Mutations of a minibinder against a DsbD N-terminal domain-containing protein

The target is the thiol:disulfide interchange protein DsbD N-terminal domain-containing protein from Bacteroidota.

Target sequence: MSWGFQSTGIVLLMMLLAPSAWSQNHVSWSGQFDPTTQKIIITGVIDSTWHIYSPKTDAGLGPIALSIQLNEGKGAKKQGNARFSPEPEAYMDENFGGTVYIWEKEVTIYQKVKFPKTCKEIKVTINYMICDDTQCLPPIDVELDIPLNP

Starting binder sequence: EVEEIRSEDGFLIVRYPHNPETGLYRLYIFMETPEGTWLFLGFVEVPEDEYEEIIELIKQGIPEEVRAEFEKEVKENPKNFLEILERFARRARQ

Every structure here is computed rather than measured, and every binding outcome is a prediction drawn from the modelled interface.

Round 1. The starting design, the first template, receives L39M and F40E; predicted binding is greatly diminished. In the template, F40 on binder strand 4 rests against target F96, M129 and C136, while L39 only grazes target T134 and C136. The variant cannot be placed reliably, so its contacts are unknown. A charged glutamate probably suits this hydrophobic patch poorly, although the two mutations are not tested separately.

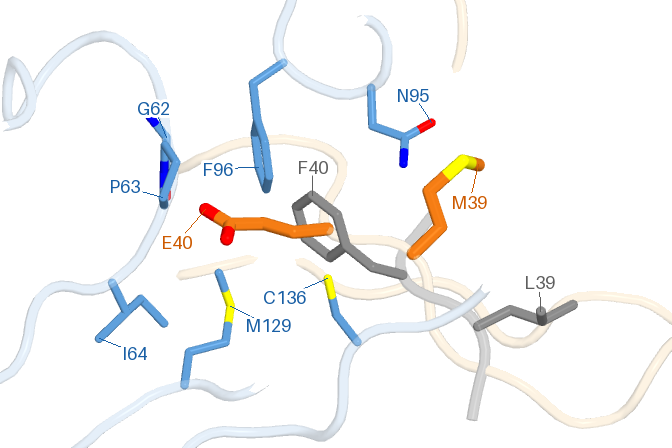
F40E and L39M near target F96, M129 and C136, with old side chains in gray, new ones in orange and target residues in blue. In every panel, a dashed line is a polar contact in that particular model; some don't hold up in repeat predictions, and the text doesn't count them.

Round 2. The outcome of F40Y with F43L is a predicted loss of binding. Y40 keeps the contacts with target F96, M129 and C136 and adds N95, while the smaller L43 keeps target G62 but gives up L61. The cost may come from a hydroxyl beside a nonpolar patch, from thinner packing at position 43, or from both. The template is unchanged.

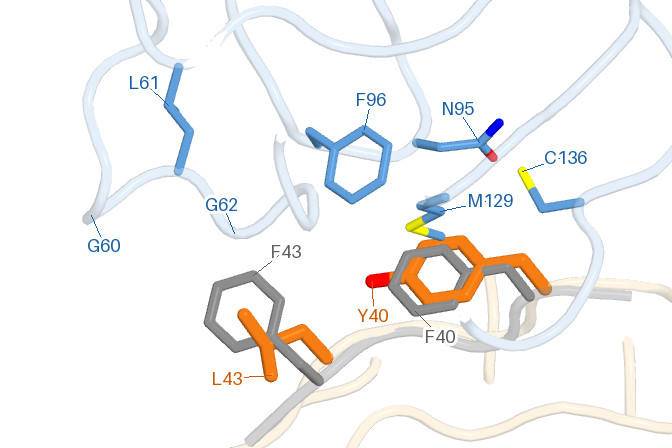
F40Y and F43L with target L61, G62, N95, F96, M129 and C136.

Round 3. The pair L12T and F81R is predicted to be favorable for binding. On binder strand 2, T12 lies against target P138 as the leucine does. On helix 3, F81 has no stable target contact, and R81 just brushes target N95. Polar side chains may suit these sites better, but such small contact changes do not explain the gain. Both mutations enter the template.

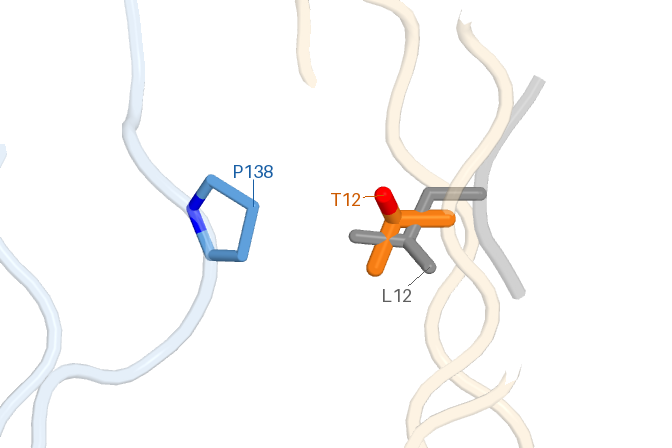
L12T beside target P138.

Round 4. Binding-wise, the I5V and W38R variant is predicted to be severely impaired. Position 5 on binder strand 1 has no lasting target contact in either form. On strand 4, R38 retains the tryptophan's backbone hydrogen bonds to target Q135 and C136 and its packing against L137 and P138, but binder F40 loses target M129. A flexible, charged side chain may replace a broad ring poorly even when it touches the same residues. Neither mutation is kept.

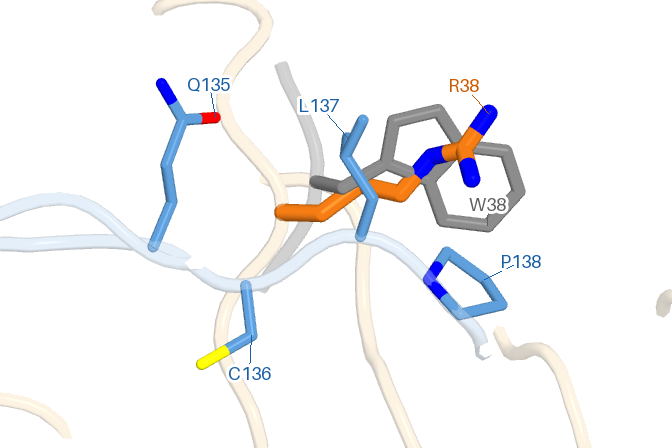
W38R with target Q135, C136, L137 and P138.

Round 5. The Y28R variant shows much poorer predicted binding. Y28, on binder strand 3, hydrogen bonds to the backbone of target G62 and packs against G62 and I64. No dependable bound arrangement emerges with arginine. Since this is the only mutation, the site appears to prefer an uncharged aromatic ring to a long cationic chain, and Y28 stays.

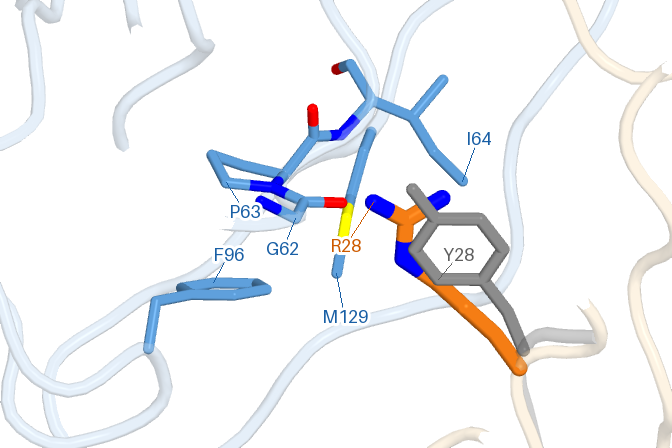
Y28R, with the variant laid onto the template's pose, near target G62, P63, I64, F96 and M129.

Round 6. V14Y with L39R: a far worse binder, by prediction. On binder strand 2, Y14 extends the valine's contact with target P139 to P138. R39 still grazes target T134 but no longer C136, and neighbouring binder W38 loses its backbone hydrogen bond with target C136. Either larger side chain could be disturbing the backbone pairing of strand 4. The template stands.

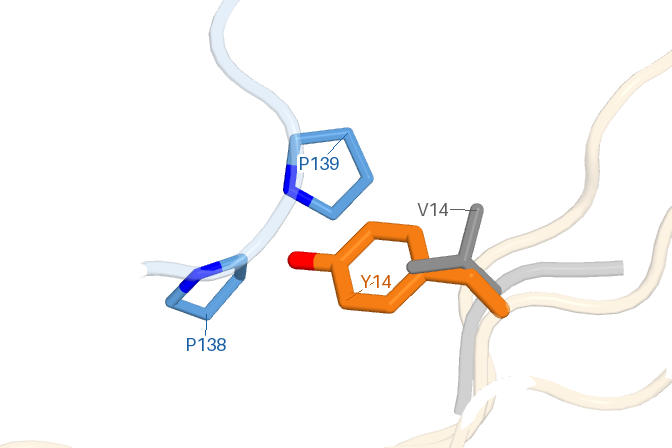
V14Y with target P138 and P139.

Round 7. The mutant carries W38V and F40V; predicted binding is diminished. V38 keeps the backbone hydrogen bonds and touches target C136 and L137, but not P138. V40 keeps target F96 and C136 and trades M129 for N95, while binder Y28 picks up target M129. The small valines probably cover the nonpolar surface less fully than the rings do, and neither is adopted.

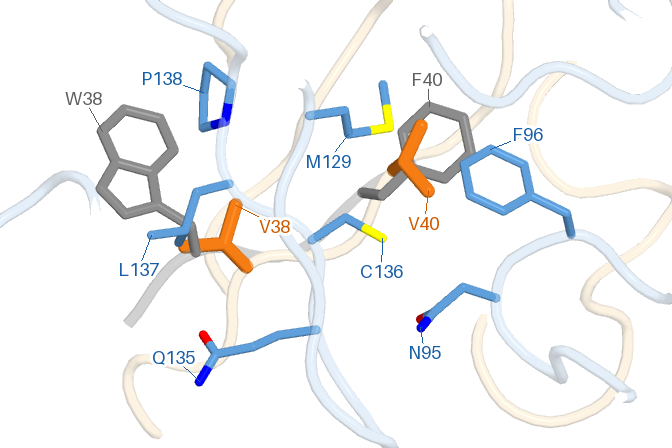
W38V and F40V with target N95, F96, M129 and Q135 to P138.

Round 8. The outcome of T37S is no real change in predicted binding. T37 on binder strand 4 leans on target Q135, which serine, lacking the methyl group, hardly reaches. This side-chain contact seems to contribute little. The template keeps T37.

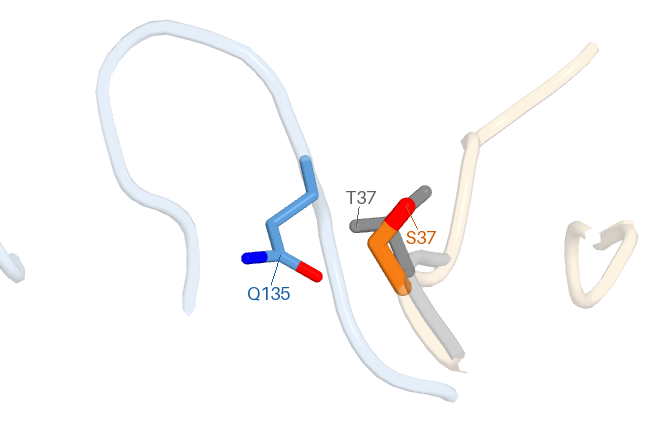
T37S beside target Q135.

Round 9. V2R together with E4Y is favorable for modelled binding. Neither original residue, in the binder's N-terminal loop and strand 1, holds a target contact. R2 now hydrogen bonds to target Q69, packs against N127 and forms a salt bridge with D141. Y4 lies against target P139 and hydrogen bonds to D141. Binder Y16 also gains a hydrogen bond to target N127, while binder Y28 lets go of target G62. Removing an acid and supplying donors and a positive charge near the target aspartate plausibly extends the interface. Both mutations join the template.

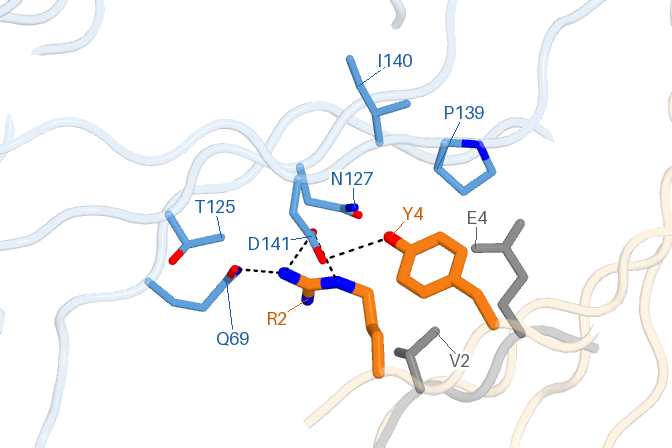
V2R and E4Y with target Q69, N127, P139 and D141.

Round 10. Binding-wise, the W38T variant is strongly impaired in the prediction. T38 preserves the backbone hydrogen bonds to target Q135 and C136 and the contact with L137, but loses P138. A new hydrogen bond from binder Y4 to the backbone of target P139 does not compensate. This single mutation suggests that the large indole ring matters in addition to the backbone pairing, and W38 stays.

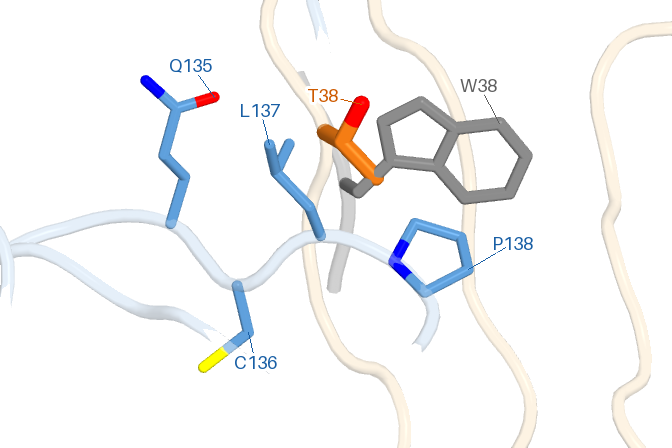
W38T with target Q135, C136, L137 and P138.

Round 11. The T37E and W38T variant shows much poorer predicted binding. E37 contacts target Q135 as threonine does, and T38 again misses target P138. Binder Y4 and Y28 gain hydrogen bonds to the backbones of target P139 and G62, respectively. Neither these nor the glutamate appear to make up for the missing tryptophan, and the variant is dropped.

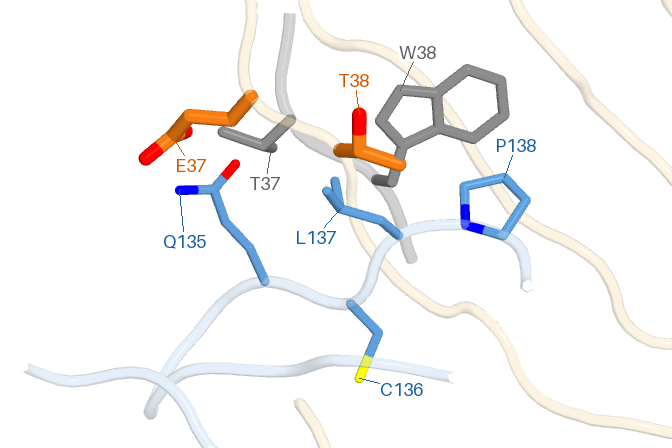
W38T and T37E along target Q135 to P138.

Round 12. W38R with P78Y: a far worse binder in the model. R38 keeps the backbone hydrogen bonds and target L137, but this time loses P138. In a binder loop, P78 rests on target N95, whereas Y78 meets G97 instead. Losing the tryptophan is a likely cause, given round 10, though removing the rigid proline may add to it. Neither mutation is carried forward.

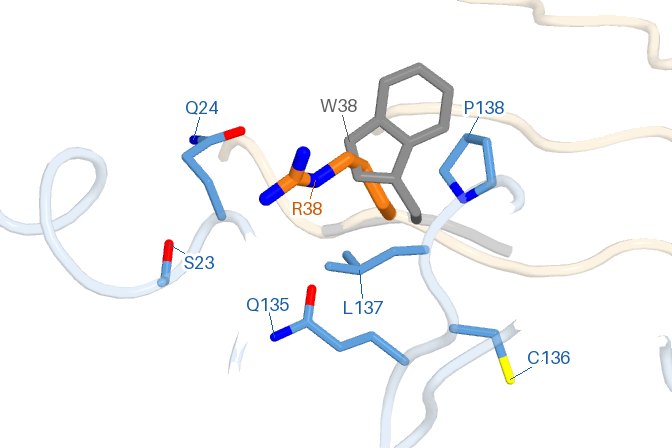
W38R with target S23, Q24 and Q135 to P138.

Round 13. The mutant carries T12Y and Y16Q, both on binder strand 2; expected binding is diminished. Y12 touches target P138, as threonine does. Y16 packs against target I64, N127 and P139 and hydrogen bonds to N127, whereas Q16 merely skims I64. Binder R2 also loses its salt bridge with target D141, although binder Y28 recovers target G62. The lost ring at position 16 is the likelier cause, but it is not isolated. The template is retained.

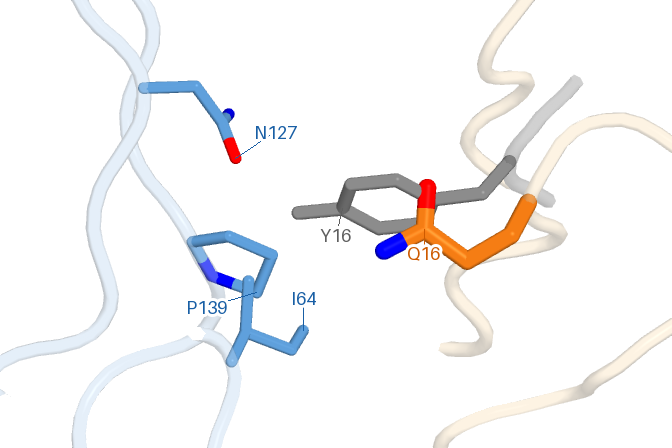
Y16Q with target I64, N127 and P139.

Round 14. The outcome of P17I is a loss of predicted binding. This binder loop position has no stable target contact with either residue, and binder Y28 even regains its hydrogen bond and packing with target G62, so the contacts do not explain the result. Proline may help shape the loop that follows Y16. P17 stays.

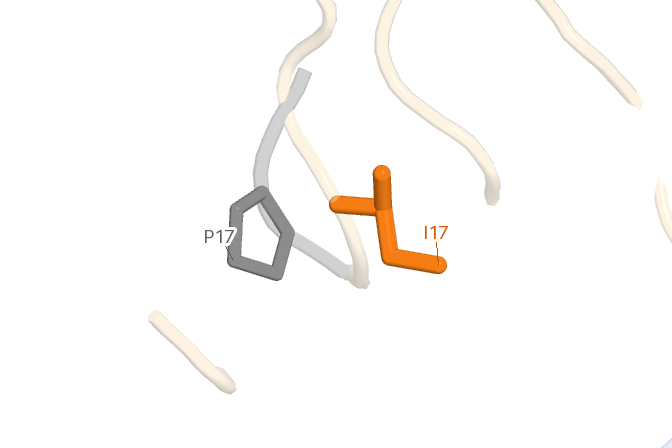
P17I, with the old binder laid onto the new pose and no target residue near enough to draw.

Round 15. The pair R2S and Y4F is predicted to be unfavorable for binding. S2 loses the arginine's contacts with target Q69, N127 and D141. F4 still lies against target P139 but has no hydroxyl to offer D141. Binder Y16 loses its hydrogen bond to target N127, while binder Y28 regains its bond to target G62. The result supports a role for the polar network from round 9 without separating the two positions, and R2 and Y4 remain.

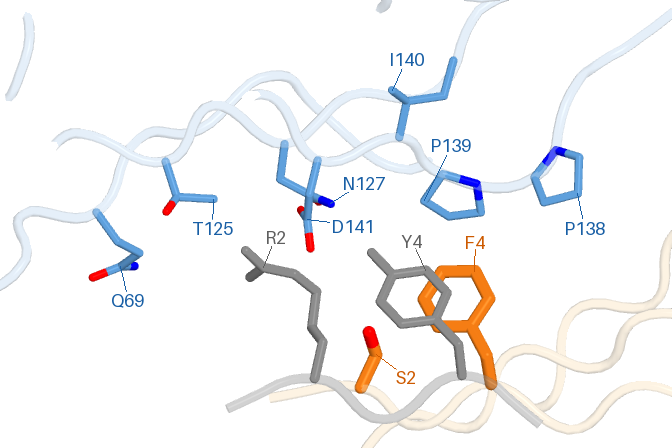
Y4F and R2S with target Q69, N127, P139 and D141.

Round 16. Binding-wise, the L82Q variant is predicted to be improved. Neither residue at this site on binder helix 3 contacts the target consistently. Nearby, however, binder K79 gains a backbone-to-backbone hydrogen bond with target N95, and binder R81 now hydrogen bonds to the backbone of target N95 and packs against F96. The effect appears indirect, perhaps because glutamine lets the helix and its preceding loop settle closer to the target. L82Q enters the template.

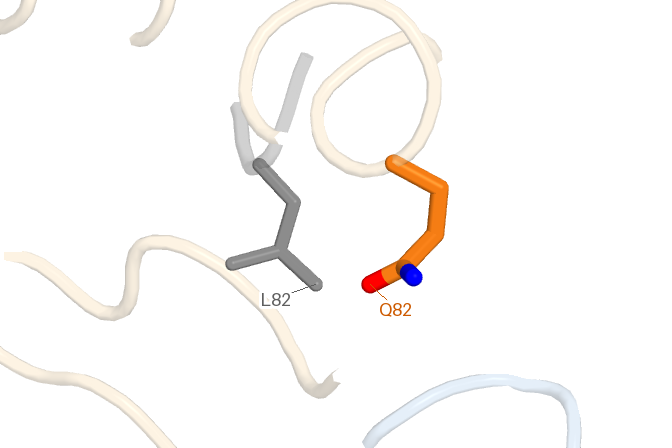
L82Q, with the old binder laid onto the new pose and no target residue within drawing range.

The best design is that of round 16, which carries V2R, E4Y, L12T, F81R and L82Q. It is predicted to bind far better than the starting design, and its interface is modelled with confidence.

Final binder sequence: EREYIRSEDGFTIVRYPHNPETGLYRLYIFMETPEGTWLFLGFVEVPEDEYEEIIELIKQGIPEEVRAEFEKEVKENPKNRQEILERFARRARQ

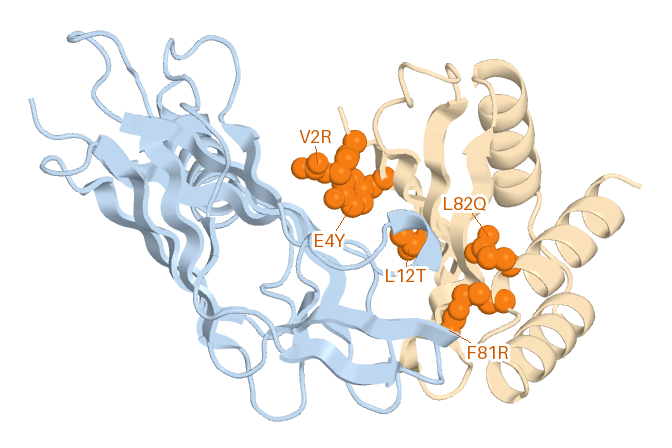
The whole final complex, with the target in pale blue, the binder in pale orange and the side chains that differ from the start as orange spheres.

Against this target, the predictions favor an aromatic core with polar contacts at its edges. Binder W38 has the clearest support: it pairs with the backbone of target C136 and covers L137 and P138, and every variant lacking it fares worse. Binder F40 sits against target F96 and M129, F43 against target G60 and G62, and Y16 and Y28 against target I64. Binder F30 spans target M129 and C136 to P139, but is never varied.

At one edge, the predictions favor R2 and Y4 together, supplying positive charge and hydrogen bonds to target Q69, N127 and D141. At the other, they favor Q82, with binder K79 and R81 engaging the backbone of target N95. Binder position 37 accepts threonine or serine. The predictions disfavor T38, R28 and I17 individually and, on the less direct evidence of paired mutations, charged or small residues at position 40, loss of the rings at 16 and 43, and larger side chains at 14 and 39.